The target is a helix-turn-helix domain-containing protein from Ruegeria sp.

Target sequence: MSLRDLLPLSLREVADHAGAHIACAVALEFGGTVWRVPSHKTHPDAVRLRDLVGEAPVITLTLTLGGHSLDVPLARRAVVRWLAERGMGTTAIAARLHMTRSTVRRYMREGRG

Starting nanobody, numbered sequentially along the chain: QVQLVETGGGLVQAGGSLRLSCAASGNFRGILARGWFRQAPGKQRELVAAIFDDGSTFYADSVKGRFTISRDNTKGSVYLQMNSLKPEDTAVYYCAAVIKSPSGGISFYWGRGTQVTVSS

A model of the two together, with the target as the first chain:
Amino acid sequence: MSLRDLLPLSLREVADHAGAHIACAVALEFGGTVWRVPSHKTHPDAVRLRDLVGEAPVITLTLTLGGHSLDVPLARRAVVRWLAERGMGTTAIAARLHMTRSTVRRYMREGRG
Amino acid sequence: QVQLVETGGGLVQAGGSLRLSCAASGNFRGILARGWFRQAPGKQRELVAAIFDDGSTFYADSVKGRFTISRDNTKGSVYLQMNSLKPEDTAVYYCAAVIKSPSGGISFYWGRGTQVTVSS
Repeated sequence: MSLRDLLPLSLREVADHAGAHIACAVALEFGGTVWRVPSHKTHPDAVRLRDLVGEAPVITLTLTLGGHSLDVPLARRAVVRWLAERGMGTTAIAARLHMTRSTVRRYMREGRG
Repeated sequence: QVQLVETGGGLVQAGGSLRLSCAASGNFRGILARGWFRQAPGKQRELVAAIFDDGSTFYADSVKGRFTISRDNTKGSVYLQMNSLKPEDTAVYYCAAVIKSPSGGISFYWGRGTQVTVSS
């Protein structure tokens, strides 16, 4: 099961345009908010995302969805898997996402199919 | 409704050059950003280059030093000069733009695409 397949539908549009990695970064940084997609690479939110996923995905996001407002879900299943793939350990993921370690481990097993 | 139309694609030998053009037509107030994407067979569409309304640019690492994006704000056109072409540059190239409507809304548009084929 891919990161895209774990994403809620509202973030799959982001993934389809700009990639699953930046969709997960958007969920991590802006989940639980109504968020306006930056329309320029110098916007503070664009700089913040660039630091997580690199410049190319951020430019793609600004070009494809810039100015669009998103009700960004937490997308915890996708974010847990994404952080684990980036090398973050279970305890650090749990702390970052305000989850239990057991739930983090369960989500990691579910996403592997 | 806004339309983007690409021209300038074709077949070219490795080491050669092409210039792609993209014209925007329709009812709009301004263009906030323009870009070129490409999609090779069996691959995901990827960003090649972009230019924003302040003139700042972006280039993918694979094309830096070989490709130049430029614009004509009077015509609403964007261009991609492609030099030192390689077989790996073979793809359909898509123009993209972020456009402000007369009502002030912001929307993204794709062009129809133009084929670039680089023979070795």

All structures and effects of mutations described here were computed, and none was measured.

## Design 1: F58Y and F108N

With F58Y and F108N, predicted affinity was far higher than for the starting nanobody. In CDR2, Y58 lay against the target's helical residues E55, A56 and I59, as F58 had. In CDR3, F108 had packed on target L63 and T64, whereas N108 hydrogen-bonded to the L63 backbone and touched T64 and L65. Binder W110 also gained contact with T64.

An amide may suit the accessible backbone here better than a ring, though neither mutation was tested alone. This design became the reference, the best so far and the base for further mutations.

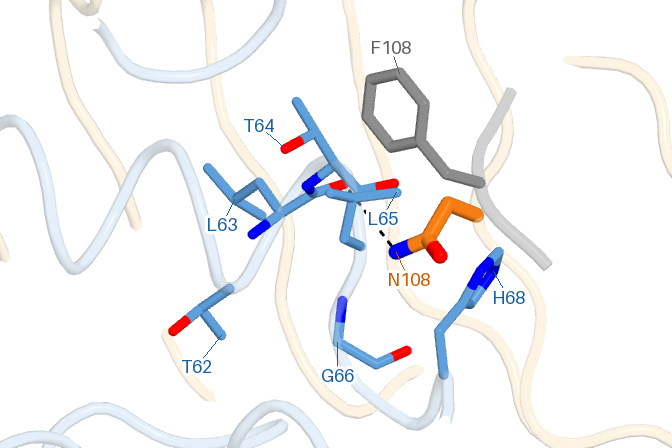
F108N beside target L63, T64 and L65, with the old side chain gray, the new one orange and target residues blue. These views use one predicted model apiece and draw its polar contacts as dashes; the text counts only contacts that most of the models share.

## Design 2: F52S and D54Q

The short version for F52S with D54Q: likely much worse binding. In the reference, binder F52 rested on the target's loop residues H40 and K41 and on helical I59, while D54 only grazed H40. The variant could not be placed reliably, perhaps because serine is too small to span loop and helix.

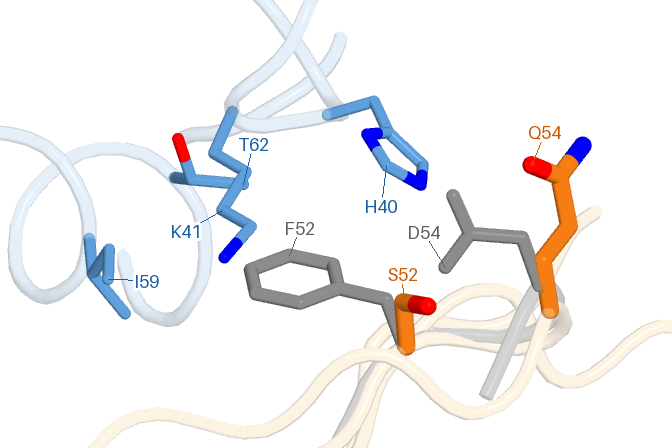
F52S and D54Q laid onto the reference pose, near target H40, K41 and I59.

## Design 3: G35V and V98D

The G35V and V98D variant looked like a far worse binder in the prediction. Binder V98 had packed on target L63, with G35 just within reach of it. No dependable pose emerged. A charge beside leucine is probably costly, and valine may also have crowded the space glycine left.

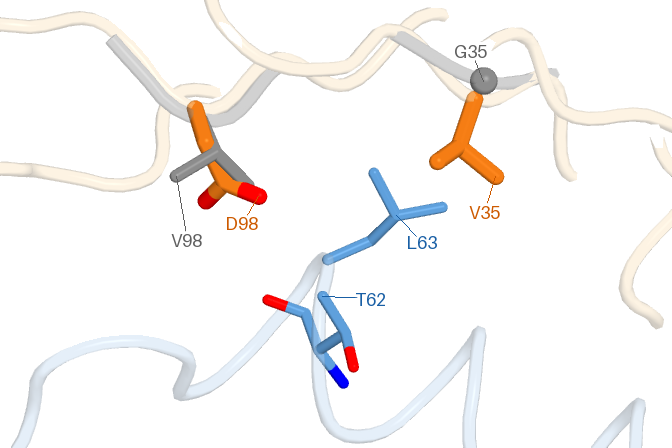
V98D and G35V laid onto the reference pose, near target T62 and L63.

## Design 4: F52T and S56T

For F52T with S56T, modelled affinity fell far below the reference. Binder T52 kept target K41 but lost H40 and I59, while T56 pressed closer to K41 than serine had. Binder T57 lost its backbone hydrogen bond to K41, and L47 left target A56. A new bond from binder N108 to the T64 backbone did not compensate. The ring at 52 again seemed hard to spare.

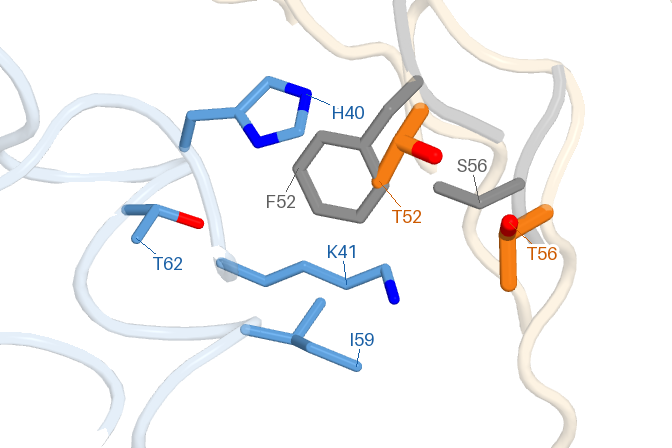
F52T and S56T beside target H40, K41 and I59.

## Design 5: F52R and D53E

F52R with D53E came down to much weaker predicted binding. The pair removed the binder's bridging ring and lengthened D53, which had hydrogen-bonded to target H40. No reliable pose was found. Arginine may be unwelcome beside the target's positive K41, and glutamate may misplace the bonding group.

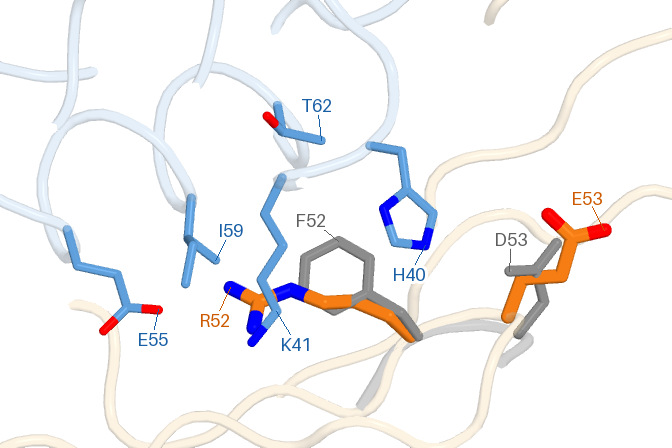
F52R and D53E laid onto the reference pose, near target H40, K41 and I59.

## Design 6: S56Y and Y58N

With S56Y and Y58N, the nanobody was predicted to be a far poorer binder. Its S56 had only brushed target H40 and K41, whereas Y58 had covered E55, A56 and I59. The variant's placement was uncertain. Asparagine offers that helix little nonpolar surface, although added bulk at 56 could also have mattered.

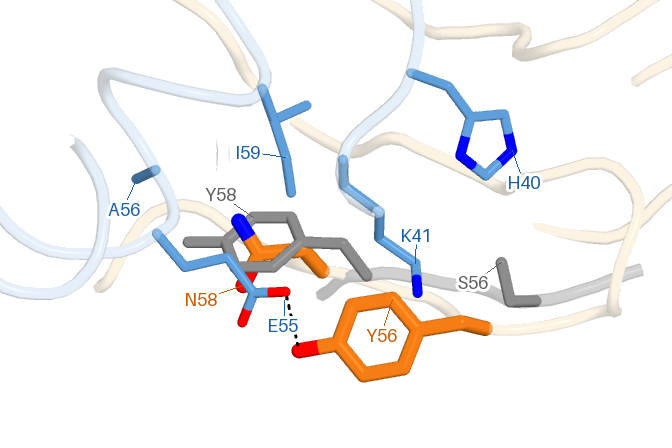
Y58N and S56Y near target H40, K41, E55, A56 and I59.

## Design 7: R34S

R34S, in CDR1, raised predicted affinity. Arginine and serine both made only glancing contact with target L63, so the contacts did not explain the gain. Removing a long, charged side chain near a hydrophobic patch may have helped. This design became the reference.

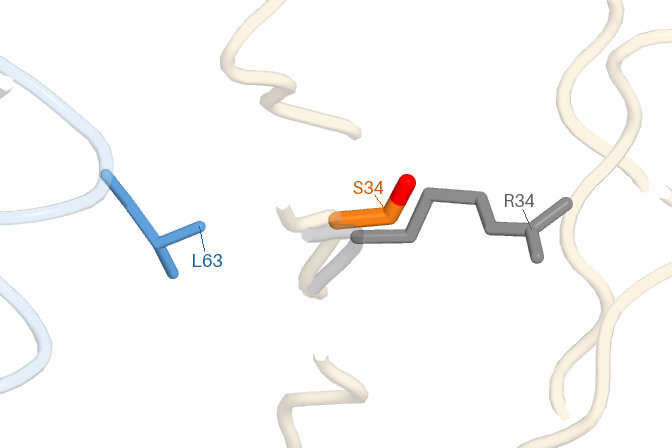
R34S beside target L63.

## Design 8: A50W

The forecast for A50W was much worse binding. The binder's A50 had sat just within reach of target I59 and L63, and tryptophan left no credible pose. A light contact need not mean spare room: the large ring probably could not fit against the helix.

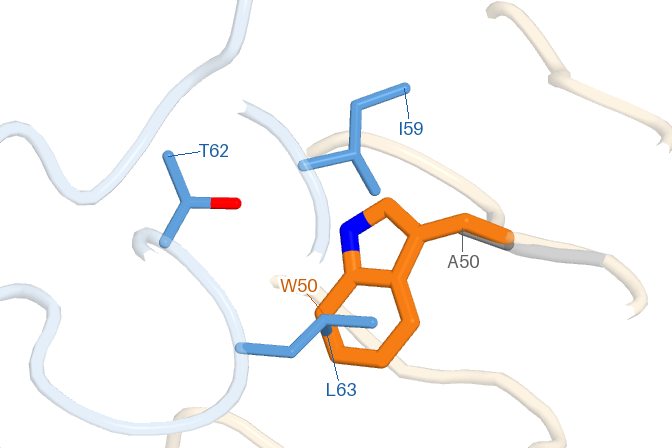
A50W laid onto the reference pose, near target I59, T62 and L63.

## Design 9: Y58H and A96F

The Y58H and A96F variant was modelled as a far weaker binder. Its H58 still met target E55, A56 and I59, and F96 reached L63 where alanine had made no steady contact. However, binder N108 lost its hydrogen bonds to target H68 and the L63 backbone, along with its packing on L65. The new phenyl ring may have displaced CDR3, or histidine may have covered the helix less well.

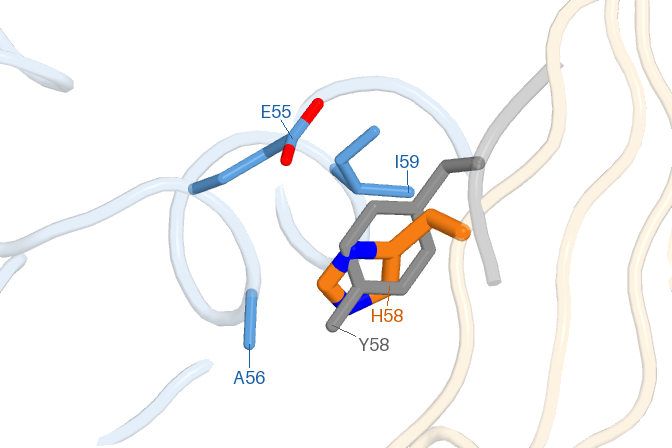
Y58H beside target E55, A56 and I59.

## Design 10: I106W

I106W lowered predicted affinity sharply. In CDR3, I106 had nestled against G67 on a target strand, while tryptophan merely skimmed target S39. Binder L32 also came against S39. Glycine allows a close approach, which the bulky indole apparently could not exploit.

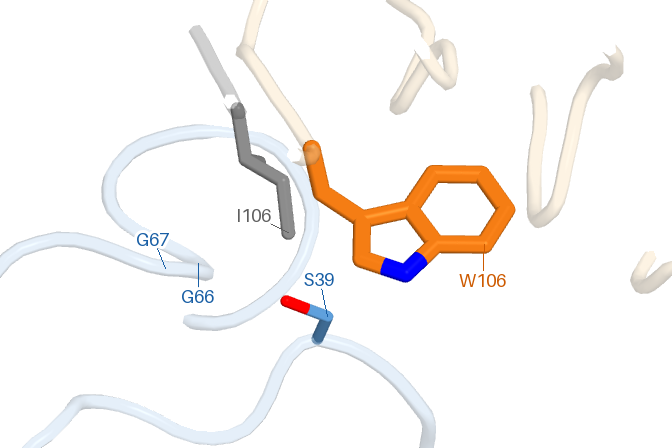
I106W near target S39, G66 and G67.

## Design 11: V98G and I106Y

For V98G with I106Y, the prediction was essentially no change. Binder position 98 lost its hold on target L63, while Y106 packed on S39 and G66 in place of G67. Binder N108 gained packing on L63 but lost its bond to H68. Gains and losses may have balanced, and an aromatic at 106 was evidently tolerable in this setting. The reference stayed unchanged.

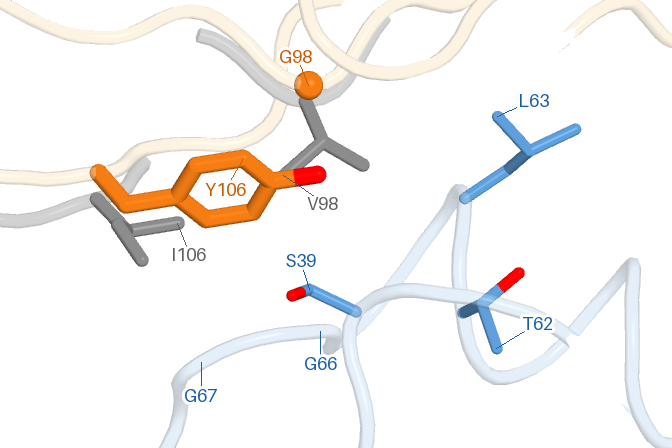
I106Y and V98G near target S39, L63, G66 and G67.

## Design 12: Y58I

The Y58I variant looked much worse than the reference in predicted binding. Isoleucine kept target E55 and I59 but missed A56. Binder S56 gained a hydrogen bond to K41 as T57 lost its own, N108 switched its backbone partner from L63 to T64, and I106 left G67. This single mutation suggested that hydrophobicity was not enough at 58, where a broad ring may seat the whole interface.

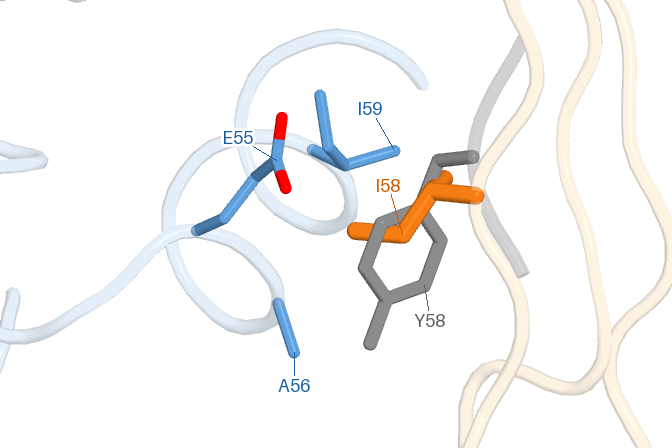
Y58I beside target E55, A56 and I59.

## Design 13: S34A and V98L

With S34A and V98L, computed affinity was higher than the reference's. Binder A34 stayed at the fringe of target L63, while L98 packed on the loop residues S39 and G66 instead of L63. Binder I106 left G67, and N108 gave up L65 and its bond to H68. Leucine's extra reach may have outweighed those losses, though alanine could share the credit. This design became the reference.

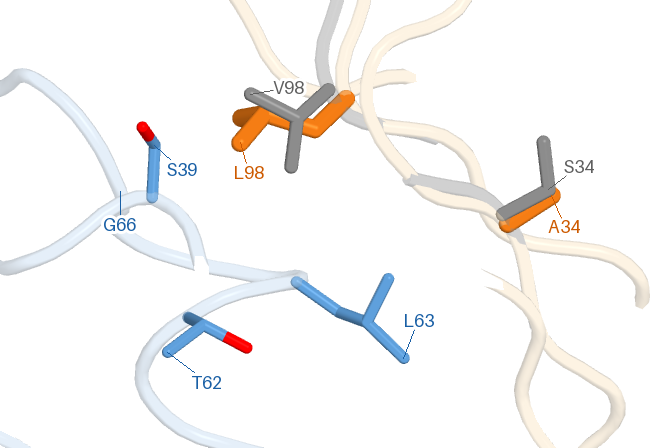
V98L and S34A near target S39, L63 and G66.

## Design 14: T57N and Y58L

In brief, T57N with Y58L was expected to bind much more weakly. Binder N57 scarcely reached target K41, losing the backbone hydrogen bond, and L58 kept E55 but neither A56 nor I59. As with isoleucine, a branched side chain seemed a poor substitute for the ring.

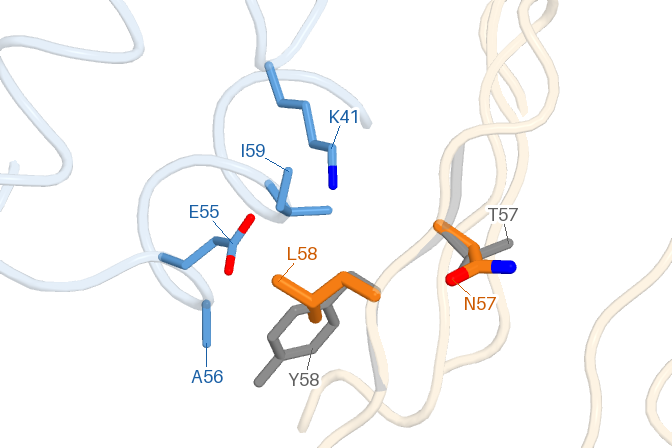
Y58L and T57N near target K41, E55, A56 and I59.

## Design 15: N108M

The N108M variant was predicted to be a worse binder. Both side chains packed on target T64, so the contacts offered no clear explanation. A small polar residue may suit this end of the helix better, consistent with the earlier move away from phenylalanine.

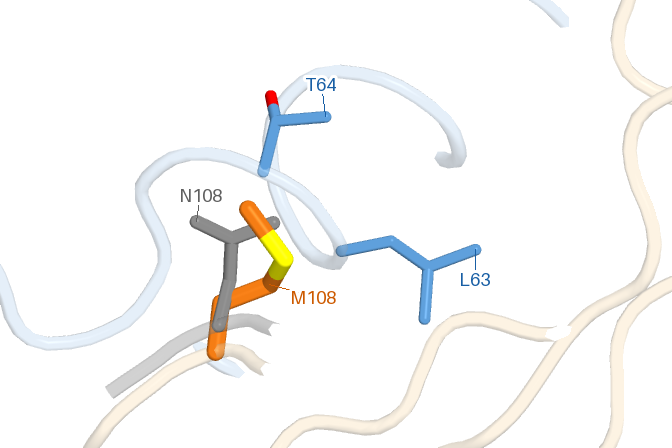
N108M beside target L63 and T64.

## Design 16: Y58R and L98D

Y58R with L98D left predicted affinity far lower. Charges replaced the binder's ring on target E55, A56 and I59 and its leucine on S39 and G66, and no trustworthy pose resulted. Any attraction between arginine and target E55 apparently could not offset the loss of nonpolar packing.

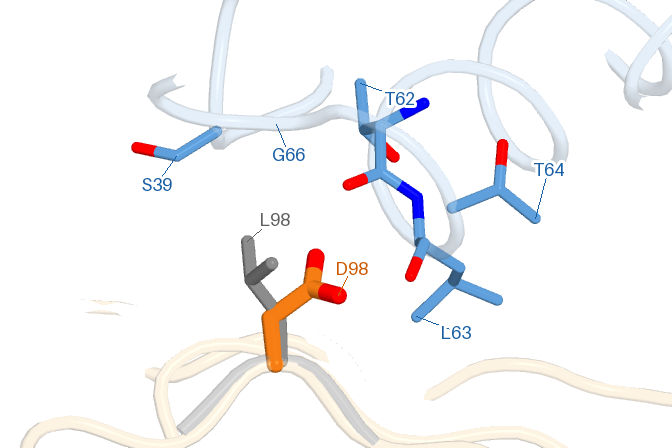
L98D laid onto the reference pose, near target S39, L63 and G66.

## Design 17: T57W

The upshot for T57W was no clear change in predicted binding. Binder W57 kept the backbone hydrogen bond to target K41, and W110 gained contact with T64. A main-chain bond can survive a very different side chain, although it had not survived the T57N and Y58L pair. The reference was retained.

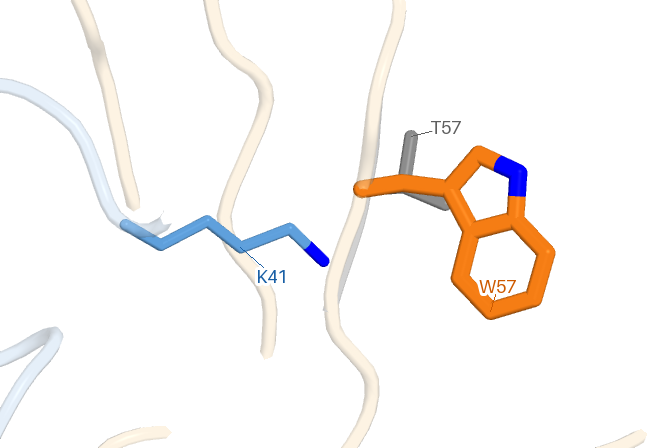
T57W beside target K41.

## What the predictions favor

Design 13 was the best overall, with a confidently modelled interface and far better predicted binding than the start. Its net mutations were R34A, F58Y, V98L and F108N.

Final sequence: QVQLVETGGGLVQAGGSLRLSCAASGNFRGILAAGWFRQAPGKQRELVAAIFDDGSTYYADSVKGRFTISRDNTKGSVYLQMNSLKPEDTAVYYCAALIKSPSGGISNYWGRGTQVTVSS

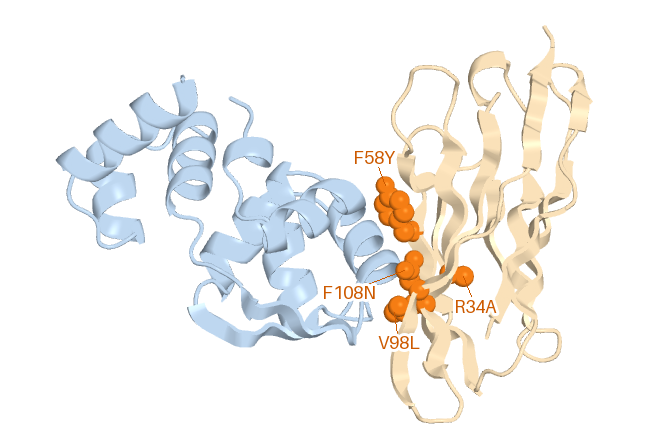
The final complex, with the target pale blue, the binder pale orange and side chains that differ from the start as orange spheres.

The predictions favor nonpolar cover for the target's helix, from binder Y58 on E55, A56 and I59, supported by the framework residues L47 on A56 and I59 and F37 on T60 and L63, neither of which was varied. At the target's H40 and K41 loop, they favor keeping binder F52 as an aromatic bridge to I59, with hydrogen bonds from D54 to H40 and from position 57 to K41. In CDR3, they favor leucine at 98 against target S39 and G66, and a small polar asparagine at 108 beside T64. Position 34 did better small and uncharged.

They argue against tryptophan at binder position 50 or 106, isoleucine at 58 and methionine at 108. Losing the ring at 52, other departures from tyrosine at 58 and aspartate at 98 also look best avoided, though that evidence came only from paired mutations.